Tuning a minibinder against a Nocardia NUDIX hydrolase

The starting design is a helical minibinder of 83 residues, set against a NUDIX hydrolase from Nocardia. Nothing here was measured at the bench: every structure and every outcome is a computed prediction.

The target sequence, which may be one domain of the protein: MAGKTQLLPVVCTAGLCIDPDQRLLVIRRTKQPRASAWSLPGGRLHFGERAEVGVLRELVEETGLLGRRATMIGTHQHIDPEHHLIVLIHRVEGLSGSMHPGDDAAEAAWVPLSSLTPQNSTFDLFVAALKANSK

The starting binder: NELKKLIRNYGRWFISAAEAGIEAAEESGDEDGGEIISSLKKLIKKIKKFLKVLDNNDSDEFPEEYLDIFEEAQEEINKLAAQ

Folding the sequences together gives this model.
């Protein structure tokens, strides 16, 4: 029966926050036991919402941090048998406030980029980090 | 350089995954295995070339075509997992 449901692509945002020590702001969601994959703050874009606004909204909802500016740096698509996400990747600057995980995140942390591997992080996080340094 | 280390973590993993896929195809004896092996060898060569460029480049920016290599790698690994 699931194969008869019409699944549509979903537009999502992702915020790339890198601090001066080359640490990345990451979150982890609660619903997957033994799933330890770090991902970027982000979520579904609301109807009528500009992407840069949505990125900053999700950032504060998930991490408590306020961003002053979000700049589009690229896109990535995540496609698997149950999902089709079009992810609008933004670099976030001007962070302020105190970090705490929001209701939708089990954990929020600053991690060194060098600690991230395919085993502990999502591929779209990796794509975002690359796009931040590409032309 | 933290970003370069991140890229190497992913690059080495993709190379290892592709090598495992080649070994599995060789052991299966499947006549279609030659095509899979050829594709994975090309992928490994592309990733190794990029990692060498990464080691020799001081720039903070790199050509966007190198991003395509990792997206291609993810697609190839996904095909192996689906078999």

The binder lies against the target's C-terminal stretch. Its first helix runs along target residues Leu113 to Phe123 and also reaches Phe126, Leu130 and Asn133. Its third helix meets the target helix bearing Phe123, Phe126, Leu130 and Lys131, while the loop just before it touches the target's tail. Each candidate makes one replacement in the running best and is compared with it.

We begin with leucine 67 to isoleucine, in the binder's third helix, where the leucine rests against the target's Leu130 and Lys131. The modelled interface improves, and Ile67 is carried forward. It touches the same residues, so the contacts alone do not explain the gain. Isoleucine branches closer to the backbone, a shape that may fit this spot better.

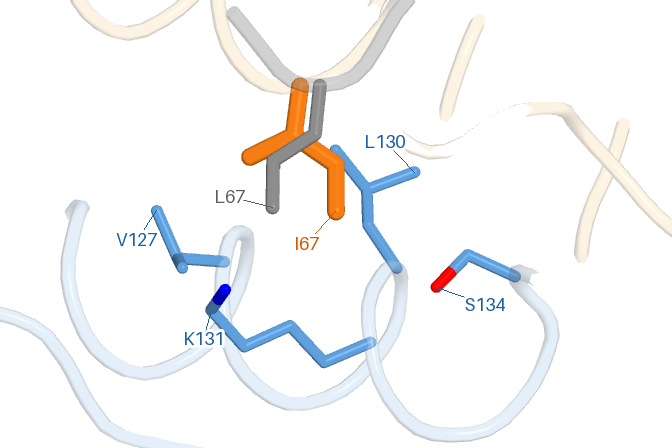
Leucine 67 (gray, the old side chain) to isoleucine (orange, the new one), with the target's Val127, Leu130, Lys131 and Ser134 in blue. The close-ups each come from a single predicted structure, whose polar contacts are dashed; the text follows the consensus of the predictions, so the two can differ.

Next is glutamate 2 to proline, at the start of the first helix. Glu2 lies against the target's Gln22, Leu113 and Ser114, with hydrogen bonds to Gln22 and Ser114. This candidate underperforms in silico and is dropped. Pro2 keeps only a touch on Gln22, and binder Leu6 loses the target's Leu113. Proline has neither a polar side chain nor a backbone NH, so the missing hydrogen bonds are the likely cost.

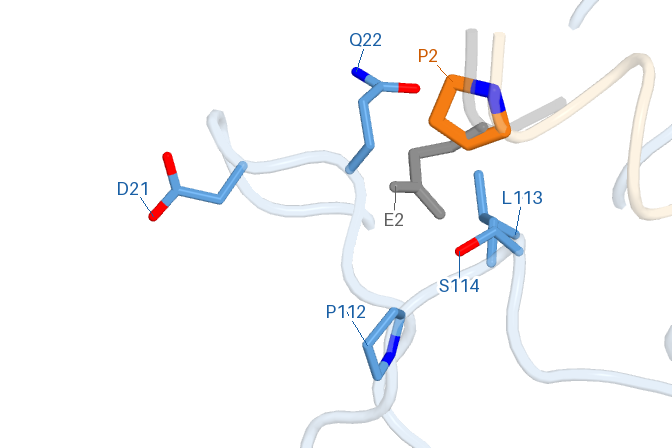
Glutamate 2 to proline, near the target's Gln22, Leu113 and Ser114.

Tyrosine 10 to glutamate alters the middle of the first helix. The ring sits against the target's Thr117, Pro118 and Phe126, and the residue hydrogen-bonds to Thr117, Ser121 and Thr122. The candidate is expected to be a much weaker binder, and Tyr10 stays. No reliable bound arrangement emerges. Glutamate probably cannot replace the ring's broad surface, and it brings a charge into a partly nonpolar site.

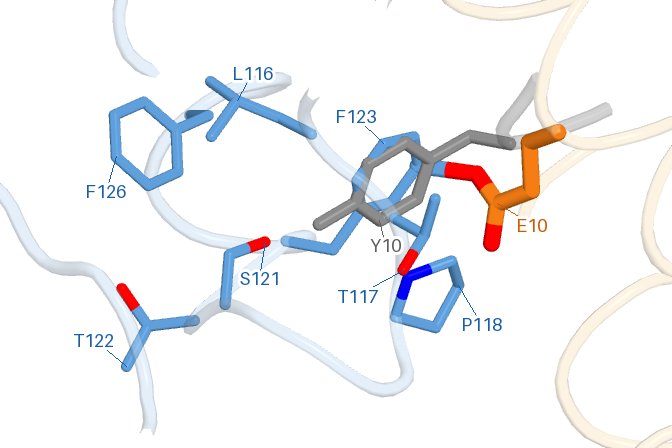
Tyrosine 10 to glutamate, among target residues including Thr117, Pro118, Ser121, Thr122 and Phe126.

Aspartate 30 to alanine falls in a binder loop with no lasting contact with the target. The modelled interface is essentially unchanged, so Asp30 remains. Alanine makes no lasting contact either, which presumably explains why removing the charge matters so little.

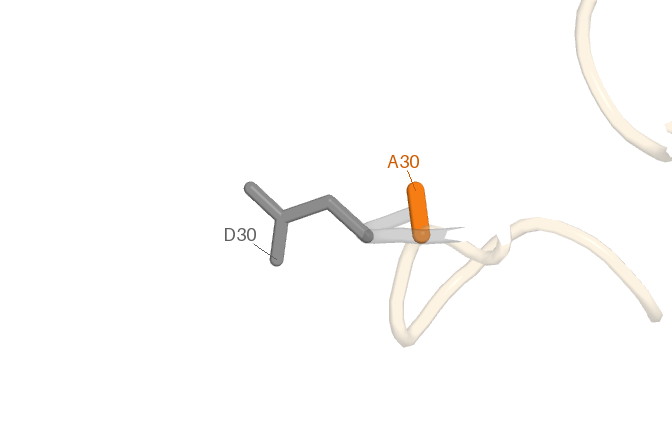
Aspartate 30 to alanine, with no target residue near enough to draw.

Glutamate 2 to isoleucine puts a hydrophobic side chain where the glutamate meets the target's Gln22, Leu113 and Ser114. The modelled interface deteriorates sharply, and Glu2 is kept. Ile2 touches the target's Ile18, Gln22 and Leu113 but forms no hydrogen bonds. Further along, binder Ile7 gains Phe126, while Lys5, Asn9 and Tyr10 each give up an interaction. As with proline, losing the polar link to Ser114 may unsettle the helix.

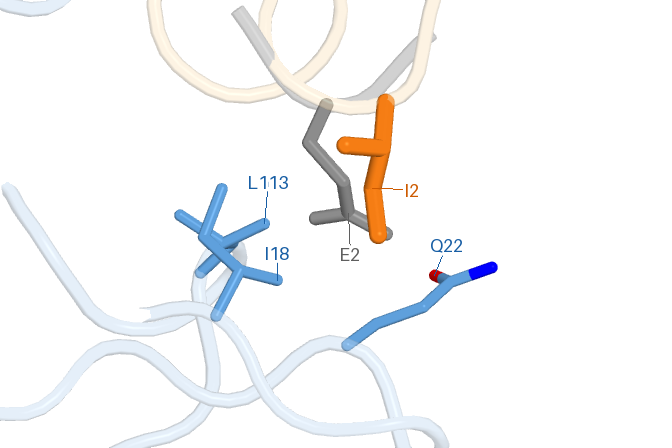
Glutamate 2 to isoleucine, with the old binder laid onto the new pose beside the target's Ile18, Gln22 and Leu113.

Tryptophan 13 to tyrosine exchanges the first-helix ring that leans on the target's Pro118. The candidate performs about equally in silico, and the running best keeps Trp13. Tyrosine leans on the same proline. Aromatic faces pair well with proline rings, and either seems sufficient here.

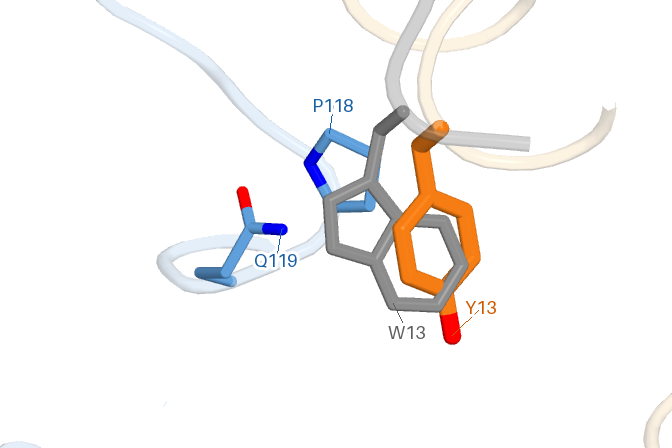
Tryptophan 13 to tyrosine, beside the target's Pro118 and Gln119.

Lysine 5 to alanine shortens a first-helix side chain that touches the target's Ser114. This one is expected to be a stronger binder and becomes the running best, carrying Ala5 and Ile67. Alanine still reaches Ser114, and binder Phe70 picks up the target's Leu130. The lysine had no salt bridge with the target to lose, and a small, helix-favoring residue may let the binder settle more closely.

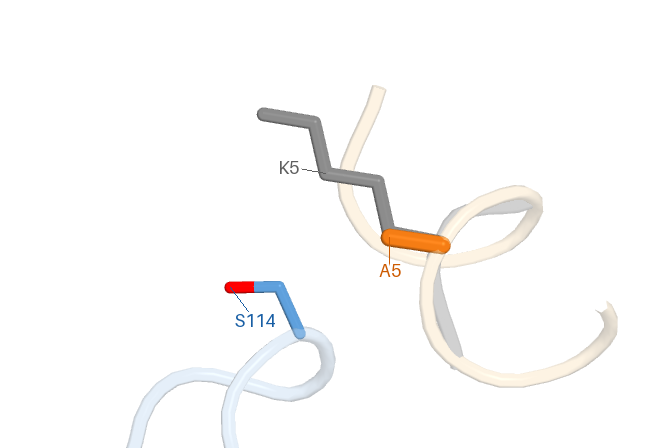
Lysine 5 to alanine, next to the target's Ser114.

Tyrosine 10 to glutamate is now tried with Ala5 present. The tyrosine still contacts the target's Thr117, Pro118 and Phe126 and hydrogen-bonds to Ser121 and Thr122. The candidate underperforms badly in silico and is discarded. Again the model cannot place the binder with confidence, suggesting that both backgrounds depend on tyrosine's combination of ring and hydroxyl.

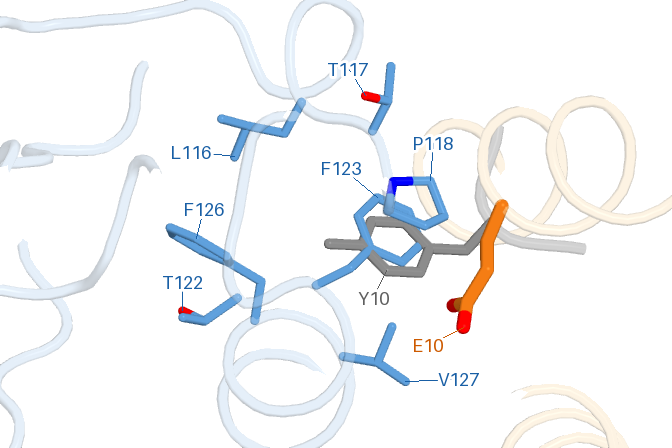
Tyrosine 10 to glutamate, with target residues including Thr117, Pro118, Thr122 and Phe126.

Glutamate 75 to asparagine removes a third-helix charge that has no consistent partner on the target. The modelled interface holds about level, and Glu75 stays. Asn75 also finds no partner. Binder Glu61 gains a salt bridge and Phe62 a backbone hydrogen bond, both with the target's terminal Lys135, but these appear to add little.

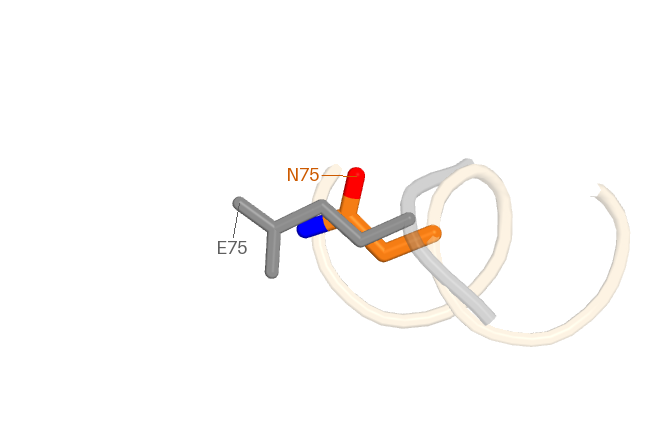
Glutamate 75 to asparagine, too far from the target for any of its residues to appear.

Phenylalanine 14 to methionine replaces a first-helix ring that meets the target's Phe123. The result is expected to be a far weaker binder, so Phe14 is retained. Methionine still touches Phe123, but binder Phe70 no longer does, and Asn9 and Phe62 lose contacts too. New links from binder Leu3 to Ala129 and Glu71 to His76 do not compensate. A flexible chain probably supports the aromatic cluster less well than a rigid ring.

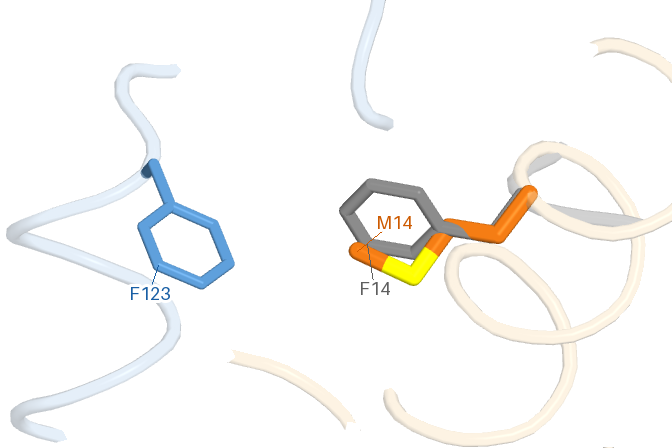
Phenylalanine 14 to methionine, against the target's Phe123.

Phenylalanine 70 to leucine changes the third-helix residue spanning the target's Phe123, Phe126 and Leu130. The modelled interface deteriorates markedly, and the replacement is dropped. Leucine keeps both phenylalanines but misses Leu130. Binder Tyr10 gains Phe123 and Glu71 bonds to His76, while Glu2 and Ala5 lose packing contacts. The smaller side chain seems to underfill this patch and shift the binder.

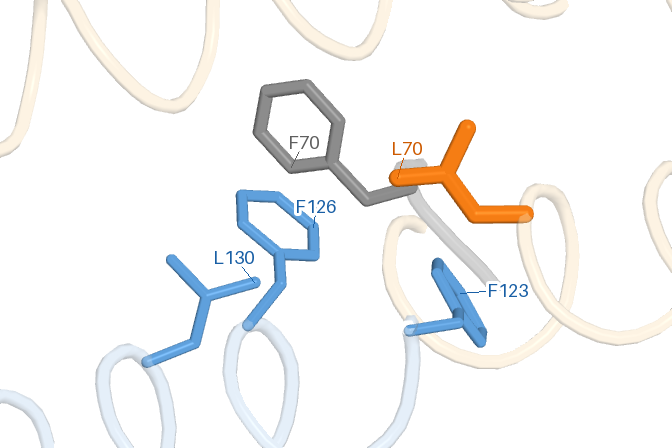
Phenylalanine 70 to leucine, facing the target's Phe123, Phe126 and Leu130.

Phenylalanine 70 to glycine removes the side chain from that same patch of Phe123, Phe126 and Leu130. In silico, the candidate underperforms by a wide margin, leaving Phe70 in place. No dependable pose is found. Glycine likely leaves a larger gap than leucine did, and it also tends to destabilize helices.

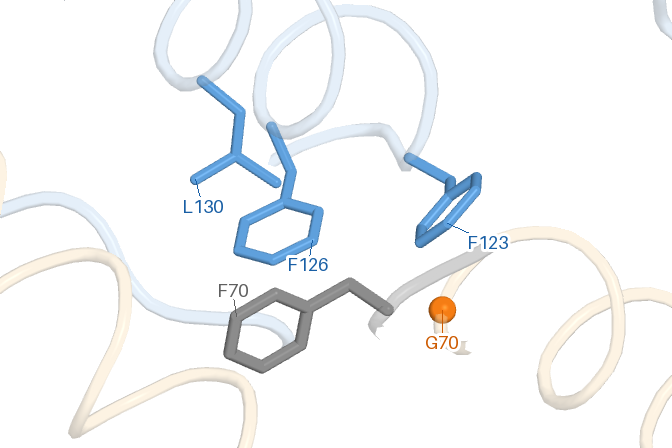
Phenylalanine 70 to glycine, opposite the target's Phe123, Phe126 and Leu130.

Isoleucine 67 to leucine restores the original residue against the target's Leu130 and Lys131. This candidate is expected to be a weaker binder, so Ile67 stays. The partners are unchanged, but the result agrees with the earlier comparison and again suggests a preference for shape.

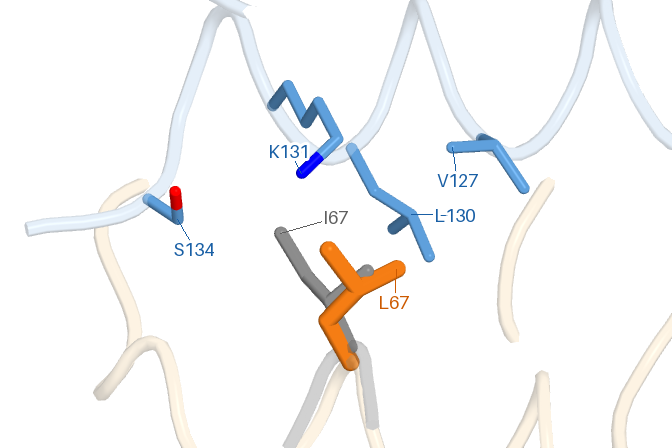
Isoleucine 67 to leucine, by the target's Val127, Leu130, Lys131 and Ser134.

Isoleucine 67 to valine trims a carbon from the side chain touching the target's Leu130 and Lys131. Performance in silico is about the same, and isoleucine is kept. Valine holds both contacts, while binder Phe62 gains Asn133 and, along with Glu64, a backbone hydrogen bond to the target's Lys135. Valine and isoleucine both branch at the beta carbon, which may be what leucine lacks.

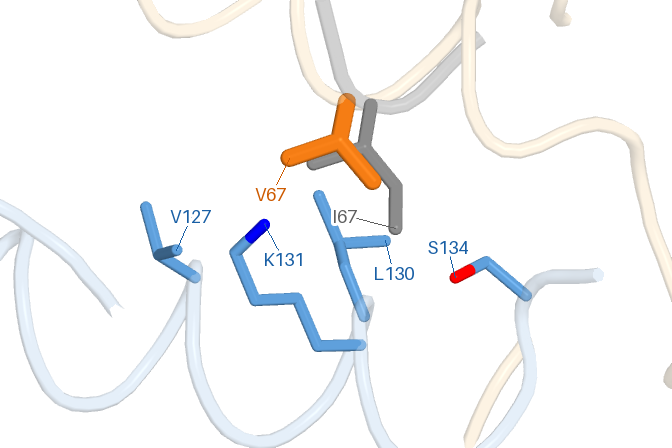
Isoleucine 67 to valine, alongside the target's Val127, Leu130, Lys131 and Ser134.

Isoleucine 67 to tryptophan brings a double ring to the same contact with Leu130 and Lys131. The modelled interface deteriorates severely, and Ile67 remains. The binder cannot be placed reliably, probably because the ring is too bulky for a site that suits compact side chains.

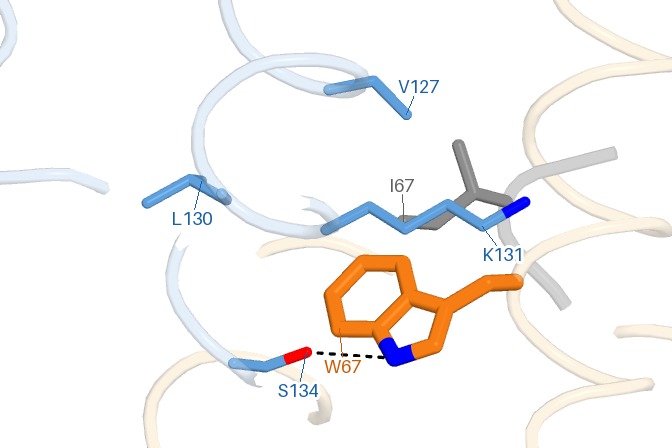
Isoleucine 67 to tryptophan, near the target's Val127, Leu130, Lys131 and Ser134.

Asparagine 9 to serine shortens a first-helix residue that hydrogen-bonds to the target backbone at Ser114 and Leu116 and touches Thr117. The candidate is expected to be a much weaker binder and is not adopted. Serine only grazes Leu116, Thr117 and Pro118. Binder Ala5 and Leu6 lose Ser114 and Leu113 respectively, although Glu71 gains a hydrogen bond to His76. Serine is apparently too short to bridge the backbone as the amide does.

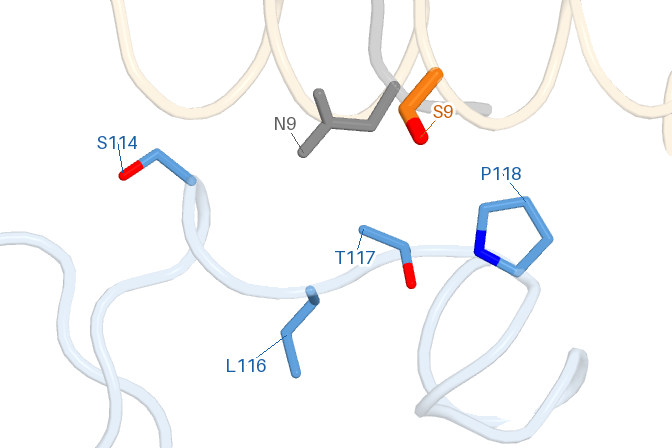
Asparagine 9 to serine, with the target's Ser114, Leu116, Thr117 and Pro118.

The best design overall combines lysine 5 to alanine with leucine 67 to isoleucine. It outperforms the starting design in silico, and its interface is predicted with confidence.

Its sequence: NELKALIRNYGRWFISAAEAGIEAAEESGDEDGGEIISSLKKLIKKIKKFLKVLDNNDSDEFPEEYIDIFEEAQEEINKLAAQ

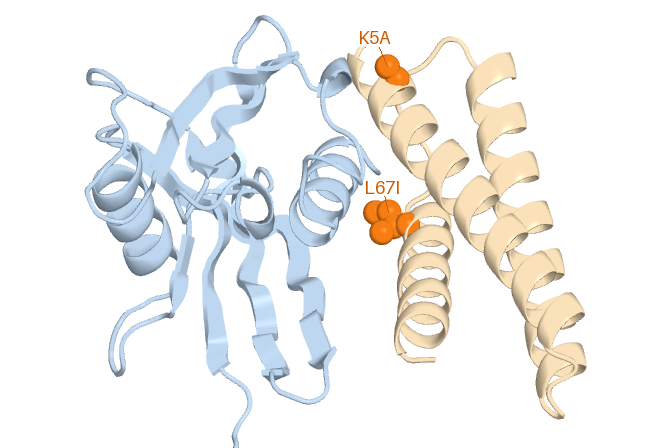
The whole final complex, with the target in pale blue, the binder in pale orange and the changed side chains, Ala5 and Ile67, as orange spheres.

For this target, the predictions favor polar anchors beside an aromatic core. On the binder, Glu2 and Asn9 supply hydrogen bonds around the target's Ser114 and Leu116, while Tyr10 combines a ring against Pro118 and Phe126 with bonds to Ser121 and Thr122. Phe14 and Phe70 cover the target's Phe123, with Phe70 extending to Phe126 and Leu130. Binder position 67 does best with a compact, beta-branched isoleucine or valine, position 5 prefers alanine to lysine, and position 13 accepts tryptophan or tyrosine. The replacements at 30 and 75, away from the interface, make little difference. The predictions argue against nonpolar residues at 2, a shorter side chain at 9, glutamate at 10, giving up the rings at 14 or 70, and a bulky ring at 67.